Target, DNA polymerase V from Enterobacterales (possibly a single domain): MPRDYEIKGAFLQAISRDGRGRQVVTTGTFQRNLEAVNHIWTLQQCNQWIRREQNMFRELVTDGGENRTYALMNMGYVR

Starting antibody Fv, numbered sequentially along each chain: VH: QVQLQQSRAELARPGASVKMSCKASGYTFANYEMQWVKQRPGQALEWIGYILPYNSETKNNQKFKDKATLTADKSSSTAYMQLSSLTSDDSAVYYCARNGPGDDYWGQGTTLTVSS VL: DIVLTQSPAILSVTPGDSVSLSCRASQSVGDILHWYQQRSHESPRLLITYASTLQSGIPSRFSGNGSGTDFTLNINSVETEDFGMYFCQQGISDPVTFGGGTKLEIK

Predicted complex (target, then binder):
Amino acid sequence: MPRDYEIKGAFLQAISRDGRGRQVVTTGTFQRNLEAVNHIWTLQQCNQWIRREQNMFRELVTDGGENRTYALMNMGYVR
Amino acid sequence: QVQLQQSRAELARPGASVKMSCKASGYTFANYEMQWVKQRPGQALEWIGYILPYNSETKNNQKFKDKATLTADKSSSTAYMQLSSLTSDDSAVYYCARNGPGDDYWGQGTTLTVSS
Amino acid sequence: DIVLTQSPAILSVTPGDSVSLSCRASQSVGDILHWYQQRSHESPRLLITYASTLQSGIPSRFSGNGSGTDFTLNINSVETEDFGMYFCQQGISDPVTFGGGTKLEIK
């Protein structure tokens, strides 16, 4: 769908490396990238989308907040 | 600490089915995807798919969609792969693996021989 | 499917030699390319993730570089335990695929 590429694009641009070299995304960075393309989502909406649409990323240990960190599995792929 | 113990070698006839196991210890089994990989002698690895034991969510390489069925039993911390309608092309070593971010754990492999 | 082509298929070396193993992708995989070692009769072992990140417990004589379609695994001063198969694996596209491997053998 045309608008889906903007959302996926915002997610892909949020991918960075952590200190161990893993491909990681934070919910906050994804949210900011979505805002830059006129998608105003809550952190909860961002987390729901990630878990549904990017299930090759696994949530790392959380502190209970909504700004979460996800990392790509080694035998995984970006969807 | 993390250990993946696979079931013993299997000998099967064409057309049969086989179910092999991967017993996990040293971590919370339900929380990590279990990967399955095929390796025929002298050949590259082939990704079969994974299962997340928490909710039994699976993702399969389309090549194996009708060949391999992945299941998990949380109470025994054991993942299973059933191979159906066996042919000689199914003769291979099969590995289970947990390869979460920053981690790399493999079972020892289960050898399947399909002979007529 | 993304095809990963490894070369050479067989690399014969003497311990102490330094070598480079090539992995070429049929289309860009960015930096989402991983390297595994498999010694004879053993399970695979992850060496390098994301083209260049050395895994914990892997000797520093191993290194990787590349992005896009062309990747290299380097082994500086090969040791006897390094002989075996080496595979690359991409993580950009469904399905996950592996290269055909390079066999590193003693000359």
């Amino acid at each position: 769908m045309p608008r889906d590429y903007e959302i996926k694009g915002a997610f892909l641009q949020a991918i960075s490396r952590d200190g161990r070299g893993r491909q990681v995304v934070t919910t906050g960075t994804f949210q900011r990238n979505l805002e830059a393309v006129n998608h105003i989502w809550t952190l909860q909406q961002c987390n729901q989308w990630i878990r549904r649409e990017q299930n090759m990323f696994r949530e790392l240990v959380t502190d209970g907040g909504e700004n979460r960190t996800y990392a790509l599995m080694n035998m995984g792929y970006v969807r | 600490q993390v250990q993946l113990q696979q079931s013993r070698a299997e000998l099967a006839r064409p057309g049969a089915s086989v179910k092999m196991s991967c017993k996990a210890s040293g971590y919370t089994f339900a929380n990590y995807e279990m990967q399955w990989v095929k390796q025929r002698p002298g050949q590259a690895l082939e990704w079969i798919g994974y299962i997340l034991p928490y909710n039994s969510e699976t993702k399969n390489n389309q090549k194996f969609k009708d060949k391999a069925t992945l299941t998990a039993d949380k109470s025994s911390s054991t993942a299973y792969m059933q191979l159906s309608s066996l042919t000689s092309d199914d003769s291979a070593v099969y590995y289970c693996a947990r390869n979460g971010p920053g981690d790399d754990y493999w079972g020892q492999g289960t050898t399947l021989t399909v002979s007529s | 499917d993304i095809v990963l082509t490894q070369s050479p298929a067989i690399l014969s070396v003497t311990p102490g030699d330094s070598v480079s193993l090539s992995c070429r992708a049929s289309q860009s995989v960015g930096d989402i390319l991983h390297w595994y070692q498999q010694r004879s009769h053993e399970s695979p072992r992850l060496l390098i993730t994301y083209a260049s990140t050395l895994q914990s417990g892997i000797p520093s004589r191993f290194s990787g570089n590349g992005s896009g379609t062309d990747f290299t695994l380097n082994i500086n001063s090969v040791e006897t335990e390094d002989f075996g198969m080496y595979f690359c694996q991409q993580g950009i596209s469904d399905p996950v695929t592996f290269g055909g491997g390079t066999k590193l053998e003693i000359k």

All structures and binding outcomes here are computational predictions; none was measured experimentally.

## Step 1

With VH K59N + VL G91A, predicted binding was weaker than for the starting sequence. VH Lys59 in CDR-H2 had only grazed target Tyr77, and VL Gly91 in CDR-L3 had lain loosely against target Leu72 and Gly76 to Val78. The variant had no reliable pose, and such faint contacts did not explain the loss.

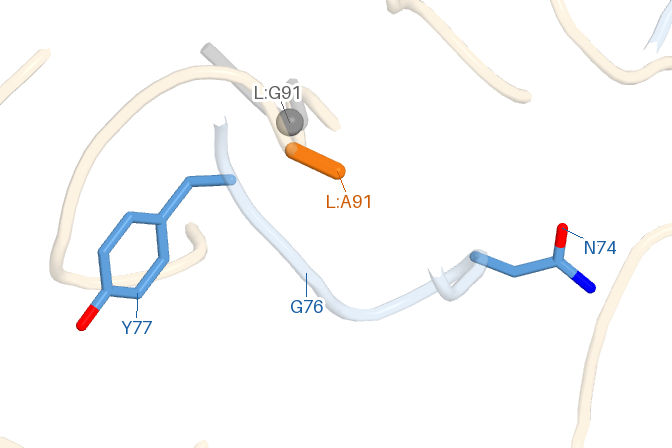
VL G91A laid onto the parent pose near target Asn74, Gly76 and Tyr77, with the old side chain gray, the new one orange and target residues blue. Each close-up shows one of several predicted models, with close polar atoms joined by dashes; the discussion ignores those that don't recur across predictions.

## Step 2

VH P101L + VH D103N + VL S93A ranked worse than the parent sequence. VH Pro101 in CDR-H3 had packed against target Arg58, Leu60 and Ala71, while the other edited residues were peripheral. No dependable pose emerged, but losing proline's ring may have loosened the loop.

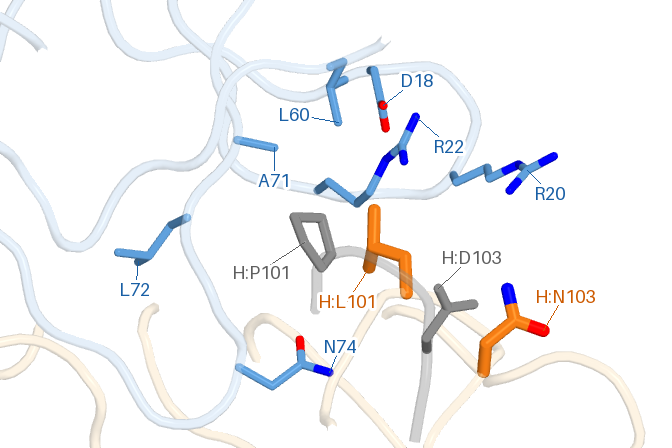
VH P101L + VH D103N laid onto the parent pose near target Arg22, Leu60, Ala71 and Asn74.

## Step 3

After VH Y50W + VH K59N + VL S52N, computed binding went down. VH Tyr50 in CDR-H2 had rested on target Met56 and Met73, where tryptophan may have been too bulky. The other positions had little or no contact, and the new pose was uncertain.

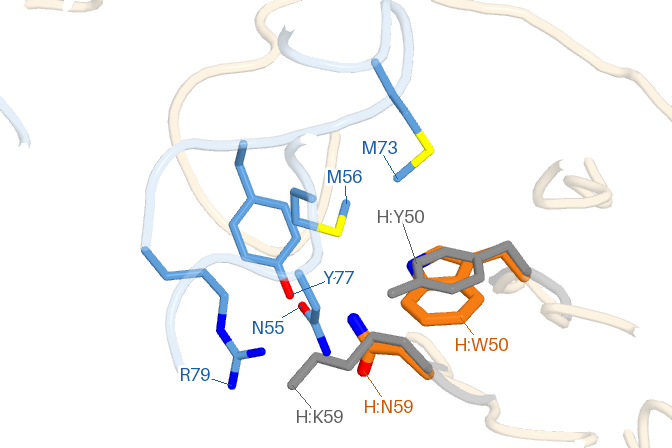
VH Y50W + VH K59N laid onto the parent pose near target Asn55, Met56, Met73 and Tyr77.

## Step 4

VH N31G + VH N99D + VL G91A ranked far better and became the parent sequence. In CDR-H3, VH Asn99 had packed against target Asn74 and Met75. Asp99 kept that packing, reached target Met73 and hydrogen-bonded to the backbone of Asn74 and Met75. A carboxylate is a good acceptor for backbone NH groups, making this the likeliest contributor, though it was not tested alone. VH Gly31 and VL Ala91 touched the target only lightly.

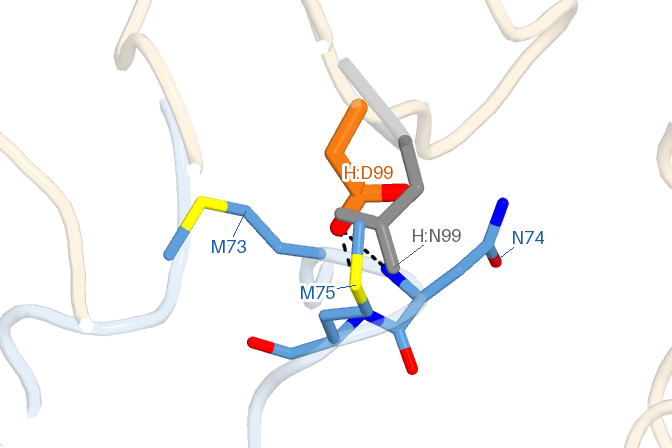
VH N99D beside target Met73, Asn74 and Met75.

## Step 5

Predicted binding was much weaker with VH E33S + VH Y50F + VH D99I, which gave no trustworthy pose. VH Glu33 had packed against target Arg58 and Met73, and VH Tyr50 had hydrogen-bonded to target Asn55. Phenylalanine lacks tyrosine's hydroxyl, and isoleucine cannot reproduce the bonds from VH Asp99 to the target backbone, so lost polar contacts were a plausible cause.

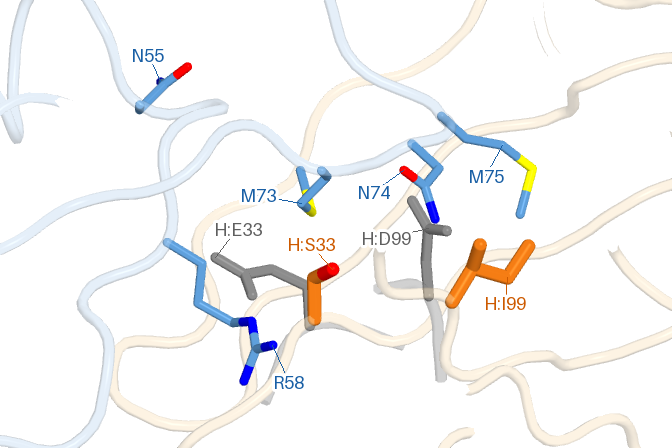
VH D99I + VH E33S laid onto the parent pose near target Arg58, Met73, Asn74 and Met75.

## Step 6

VH E57I + VH A97I + VH D99W sent computed binding sharply down. VH Glu57 had hydrogen-bonded to target Asn55, and VH Ala97 had sat at the edge of target Met75. The pose was unresolved; larger hydrophobic residues may have crowded Met75 while giving up the bonds of VH Glu57 and Asp99.

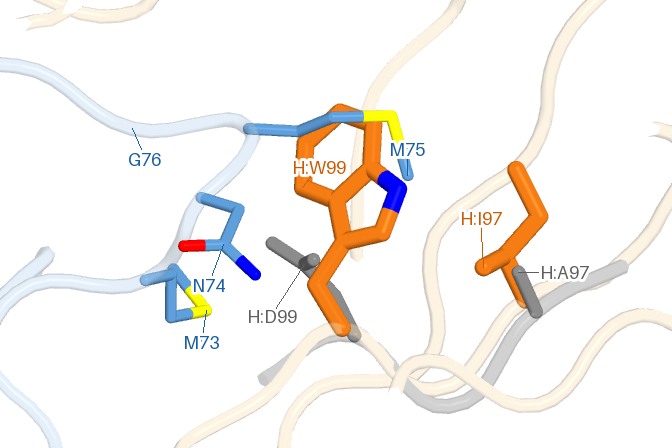
VH D99W + VH A97I laid onto the parent pose near target Met73 to Gly76.

## Step 7

The variant VH L52V + VH D99G + VL Y50I ranked far worse, and its pose shifted. VH Gly99 made no lasting contact. VL Tyr50 in CDR-L2 had covered target Arg17 and Gly21 to Gln23, whereas Ile50 lay against target Met56 and Arg79. VH Val52 merely brushed target Gly21, and VH Val37 lost target Met75. Removing the aspartate and the aromatic ring together probably unseated the Fv.

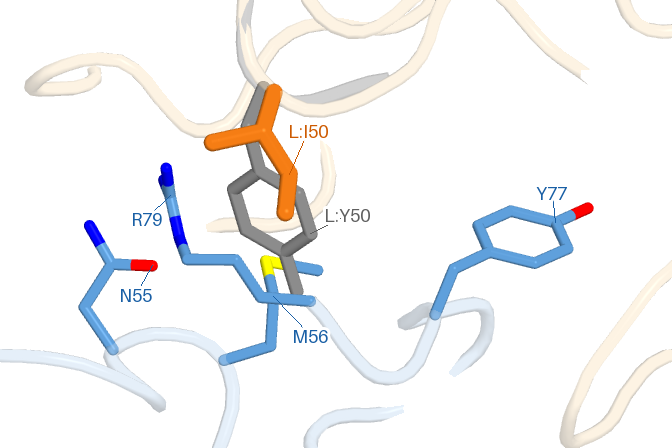
VL Y50I near target Asn55, Met56, Tyr77 and Arg79, with the old binder laid onto the new pose.

## Step 8

For VH D99T + VH G102S + VL T53I, predicted binding was far weaker, with no credible pose. Threonine is polar but branched and uncharged, probably a poor substitute for VH Asp99 against the target backbone. VH Gly102 had skimmed target Arg22 and Asn74, and VL Thr53 had packed against target Arg20, so those edits could also have contributed.

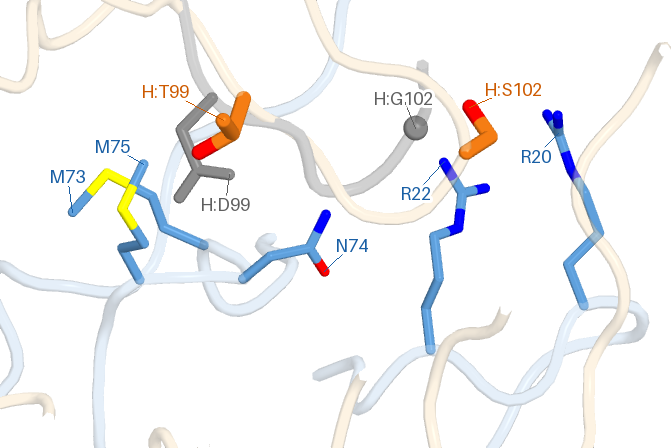
VH D99T + VH G102S laid onto the parent pose near target Arg22, Met73, Asn74 and Met75.

## Step 9

Computed binding went down steeply with VH E57L + VH G100K + VL D31Q. The edits removed the carboxylates that had hydrogen-bonded to target Asn55 (VH Glu57) and formed a salt bridge with target Arg17 (VL Asp31). They also placed lysine where glycine had sat near target Arg58. No pose could be trusted, but added positive charge likely suited this arginine-rich surface poorly.

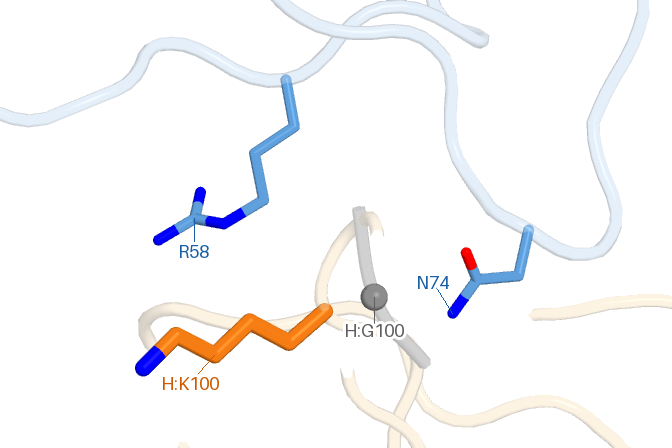
VH G100K beside target Arg58 and Asn74.

## Step 10

VL Y50Q + VL A91W ranked much worse and left the pose undetermined. Glutamine lacks the flat ring that VL Tyr50 had laid across target Arg17 and Gly21 to Gln23. Tryptophan may also have overfilled the space where VL Ala91 approached target Asn74 and Gly76 to Val78.

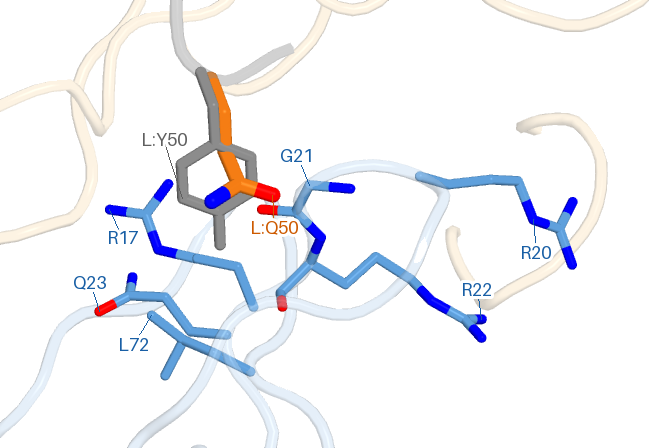
VL Y50Q laid onto the parent pose near target Arg17 and Arg20 to Gln23.

## Step 11

With VH Y32E + VL I32L + VL T53N, computed binding went up, and all were carried forward. In CDR-H1, VH Glu32 kept tyrosine's packing against target Arg58 and added a salt bridge. VL Asn53 traded threonine's packing on target Arg20 for a hydrogen bond to its backbone. VL Leu32 remained marginal. Either new polar contact may have outweighed the lost bond between VL Tyr50 and target Gln23.

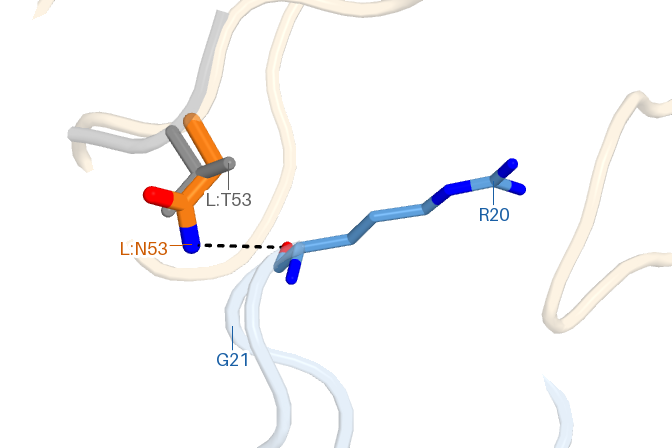
VL T53N beside target Arg20 and Gly21.

## Step 12

VH Y50M + VH P101F + VL D94I made predicted binding much weaker, without a reliable pose. VH Tyr50 had hydrogen-bonded to target Asn55, and VL Asp94 to target Tyr77; neither replacement side chain could readily do so. Phenylalanine may also have fitted poorly where compact VH Pro101 had met target Arg58, Leu60 and Ala71.

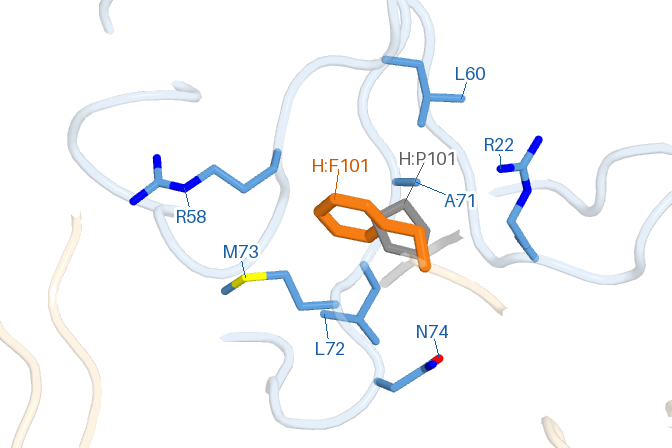
VH P101F near target Arg58, Leu60 and Ala71.

## Step 13

VH D99L + VL L32E + VL I92L ranked far below the parent sequence. The VL positions had made only glancing contacts, and no convincing pose was found. Leucine resembles aspartate in shape but cannot accept hydrogen bonds from target Asn74 and Met75, which again suggested that VH position 99 needed its polar group.

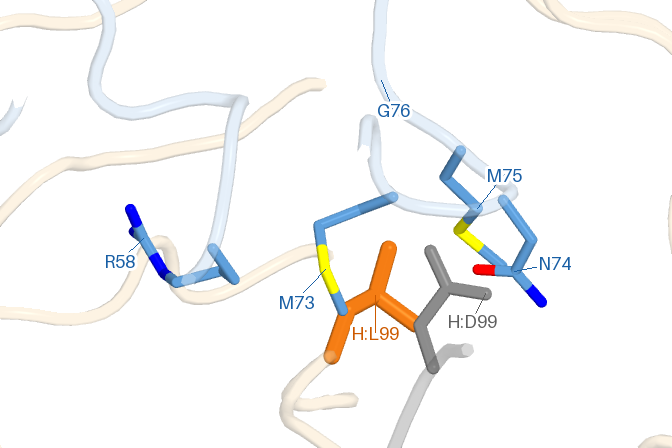
VH D99L near target Arg58 and Met73 to Gly76.

## Step 14

Predicted binding was stronger with VH E33A + VH K59N, giving a new parent sequence. VH Ala33 gave up glutamate's salt bridge to target Arg58 and most of its packing on target Met73, while VH Asn59 remained peripheral. Meanwhile, the VH Gly31 backbone bonded to Arg58, and VH Trp47 gained packing on target Met75 and Tyr77. The smaller, neutral residues may have let the interface settle, although the contacts did not fully explain the gain.

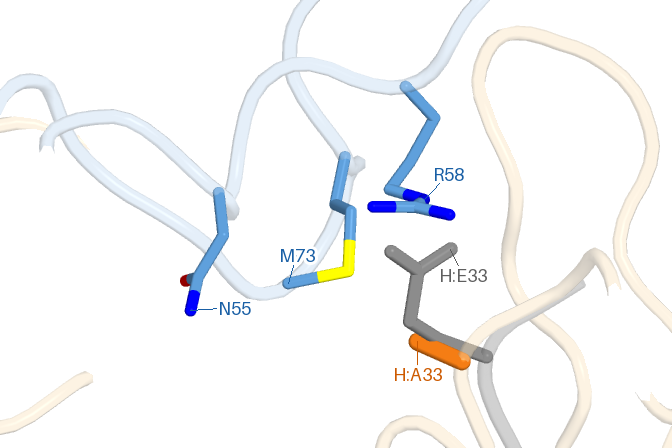
VH E33A beside target Asn55, Arg58 and Met73.

## Step 15

After VH A33E + VH N59K + VH P101A, computed binding went down. VH Glu33 regained packing on target Met73, but VH Lys59 brought a like charge close to target Arg79. VH Ala101 lost proline's contact with target Leu60 while bonding through its backbone to target Arg22, and VH Asp99 stopped packing on target Met75. Repulsion and poorer packing may both have counted.

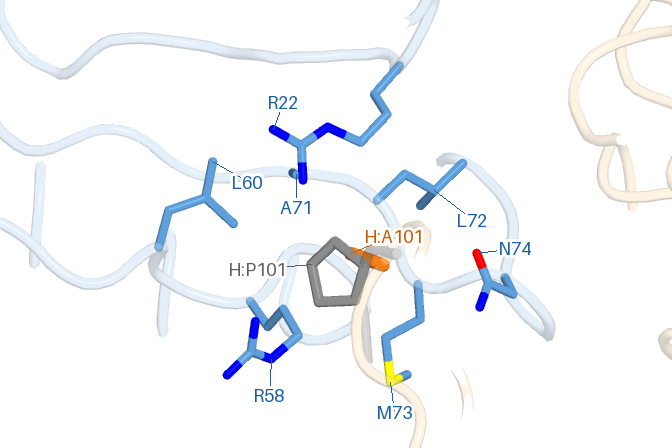
VH P101A near target Arg22, Arg58, Leu60 and Ala71.

## What the predictions favor

The best design came from step 14 and ranked far better than the start, with a confidently predicted interface. It carried VH N31G + Y32E + E33A + K59N + N99D and VL I32L + T53N + G91A.

Final sequence: VH: QVQLQQSRAELARPGASVKMSCKASGYTFAGEAMQWVKQRPGQALEWIGYILPYNSETNNNQKFKDKATLTADKSSSTAYMQLSSLTSDDSAVYYCARDGPGDDYWGQGTTLTVSS VL: DIVLTQSPAILSVTPGDSVSLSCRASQSVGDLLHWYQQRSHESPRLLITYASNLQSGIPSRFSGNGSGTDFTLNINSVETEDFGMYFCQQAISDPVTFGGGTKLEIK

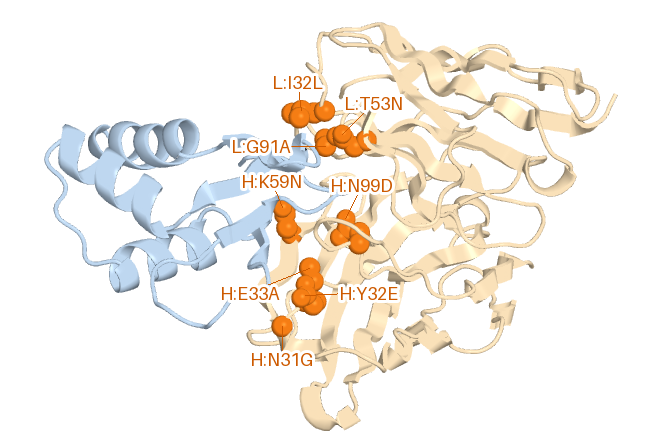
The final complex, with the target pale blue, the binder pale orange and side chains that differ from the start as orange spheres.

The predictions favor a binder that encloses the target's Asn74 to Tyr77 loop. Target Met75 packed among VH Val37, Trp47 and Trp106 and VL Val96 and Phe98, while VH Gln35 and Asp99 and VL His34 and Gln89 bonded to the loop's backbone. Aspartate was preferred at VH 99: every variant replacing it ranked far worse, though each carried other edits.

Around this core, the predictions favor tyrosine at VH 50 for target Asn55, Met56 and Met73, tyrosine at VL 50 for target Gly21 to Gln23, and proline at VH 101 for target Arg58, Leu60 and Ala71. At the rim, they favor aspartates at VL 31 and 94 for target Arg17 and Tyr77, and asparagine at VL 53 for the target Arg20 backbone. They argue against bulky residues crowding the central loop, hydrophobic replacements for its hydrogen-bonding partners, and lysine near the target's arginines.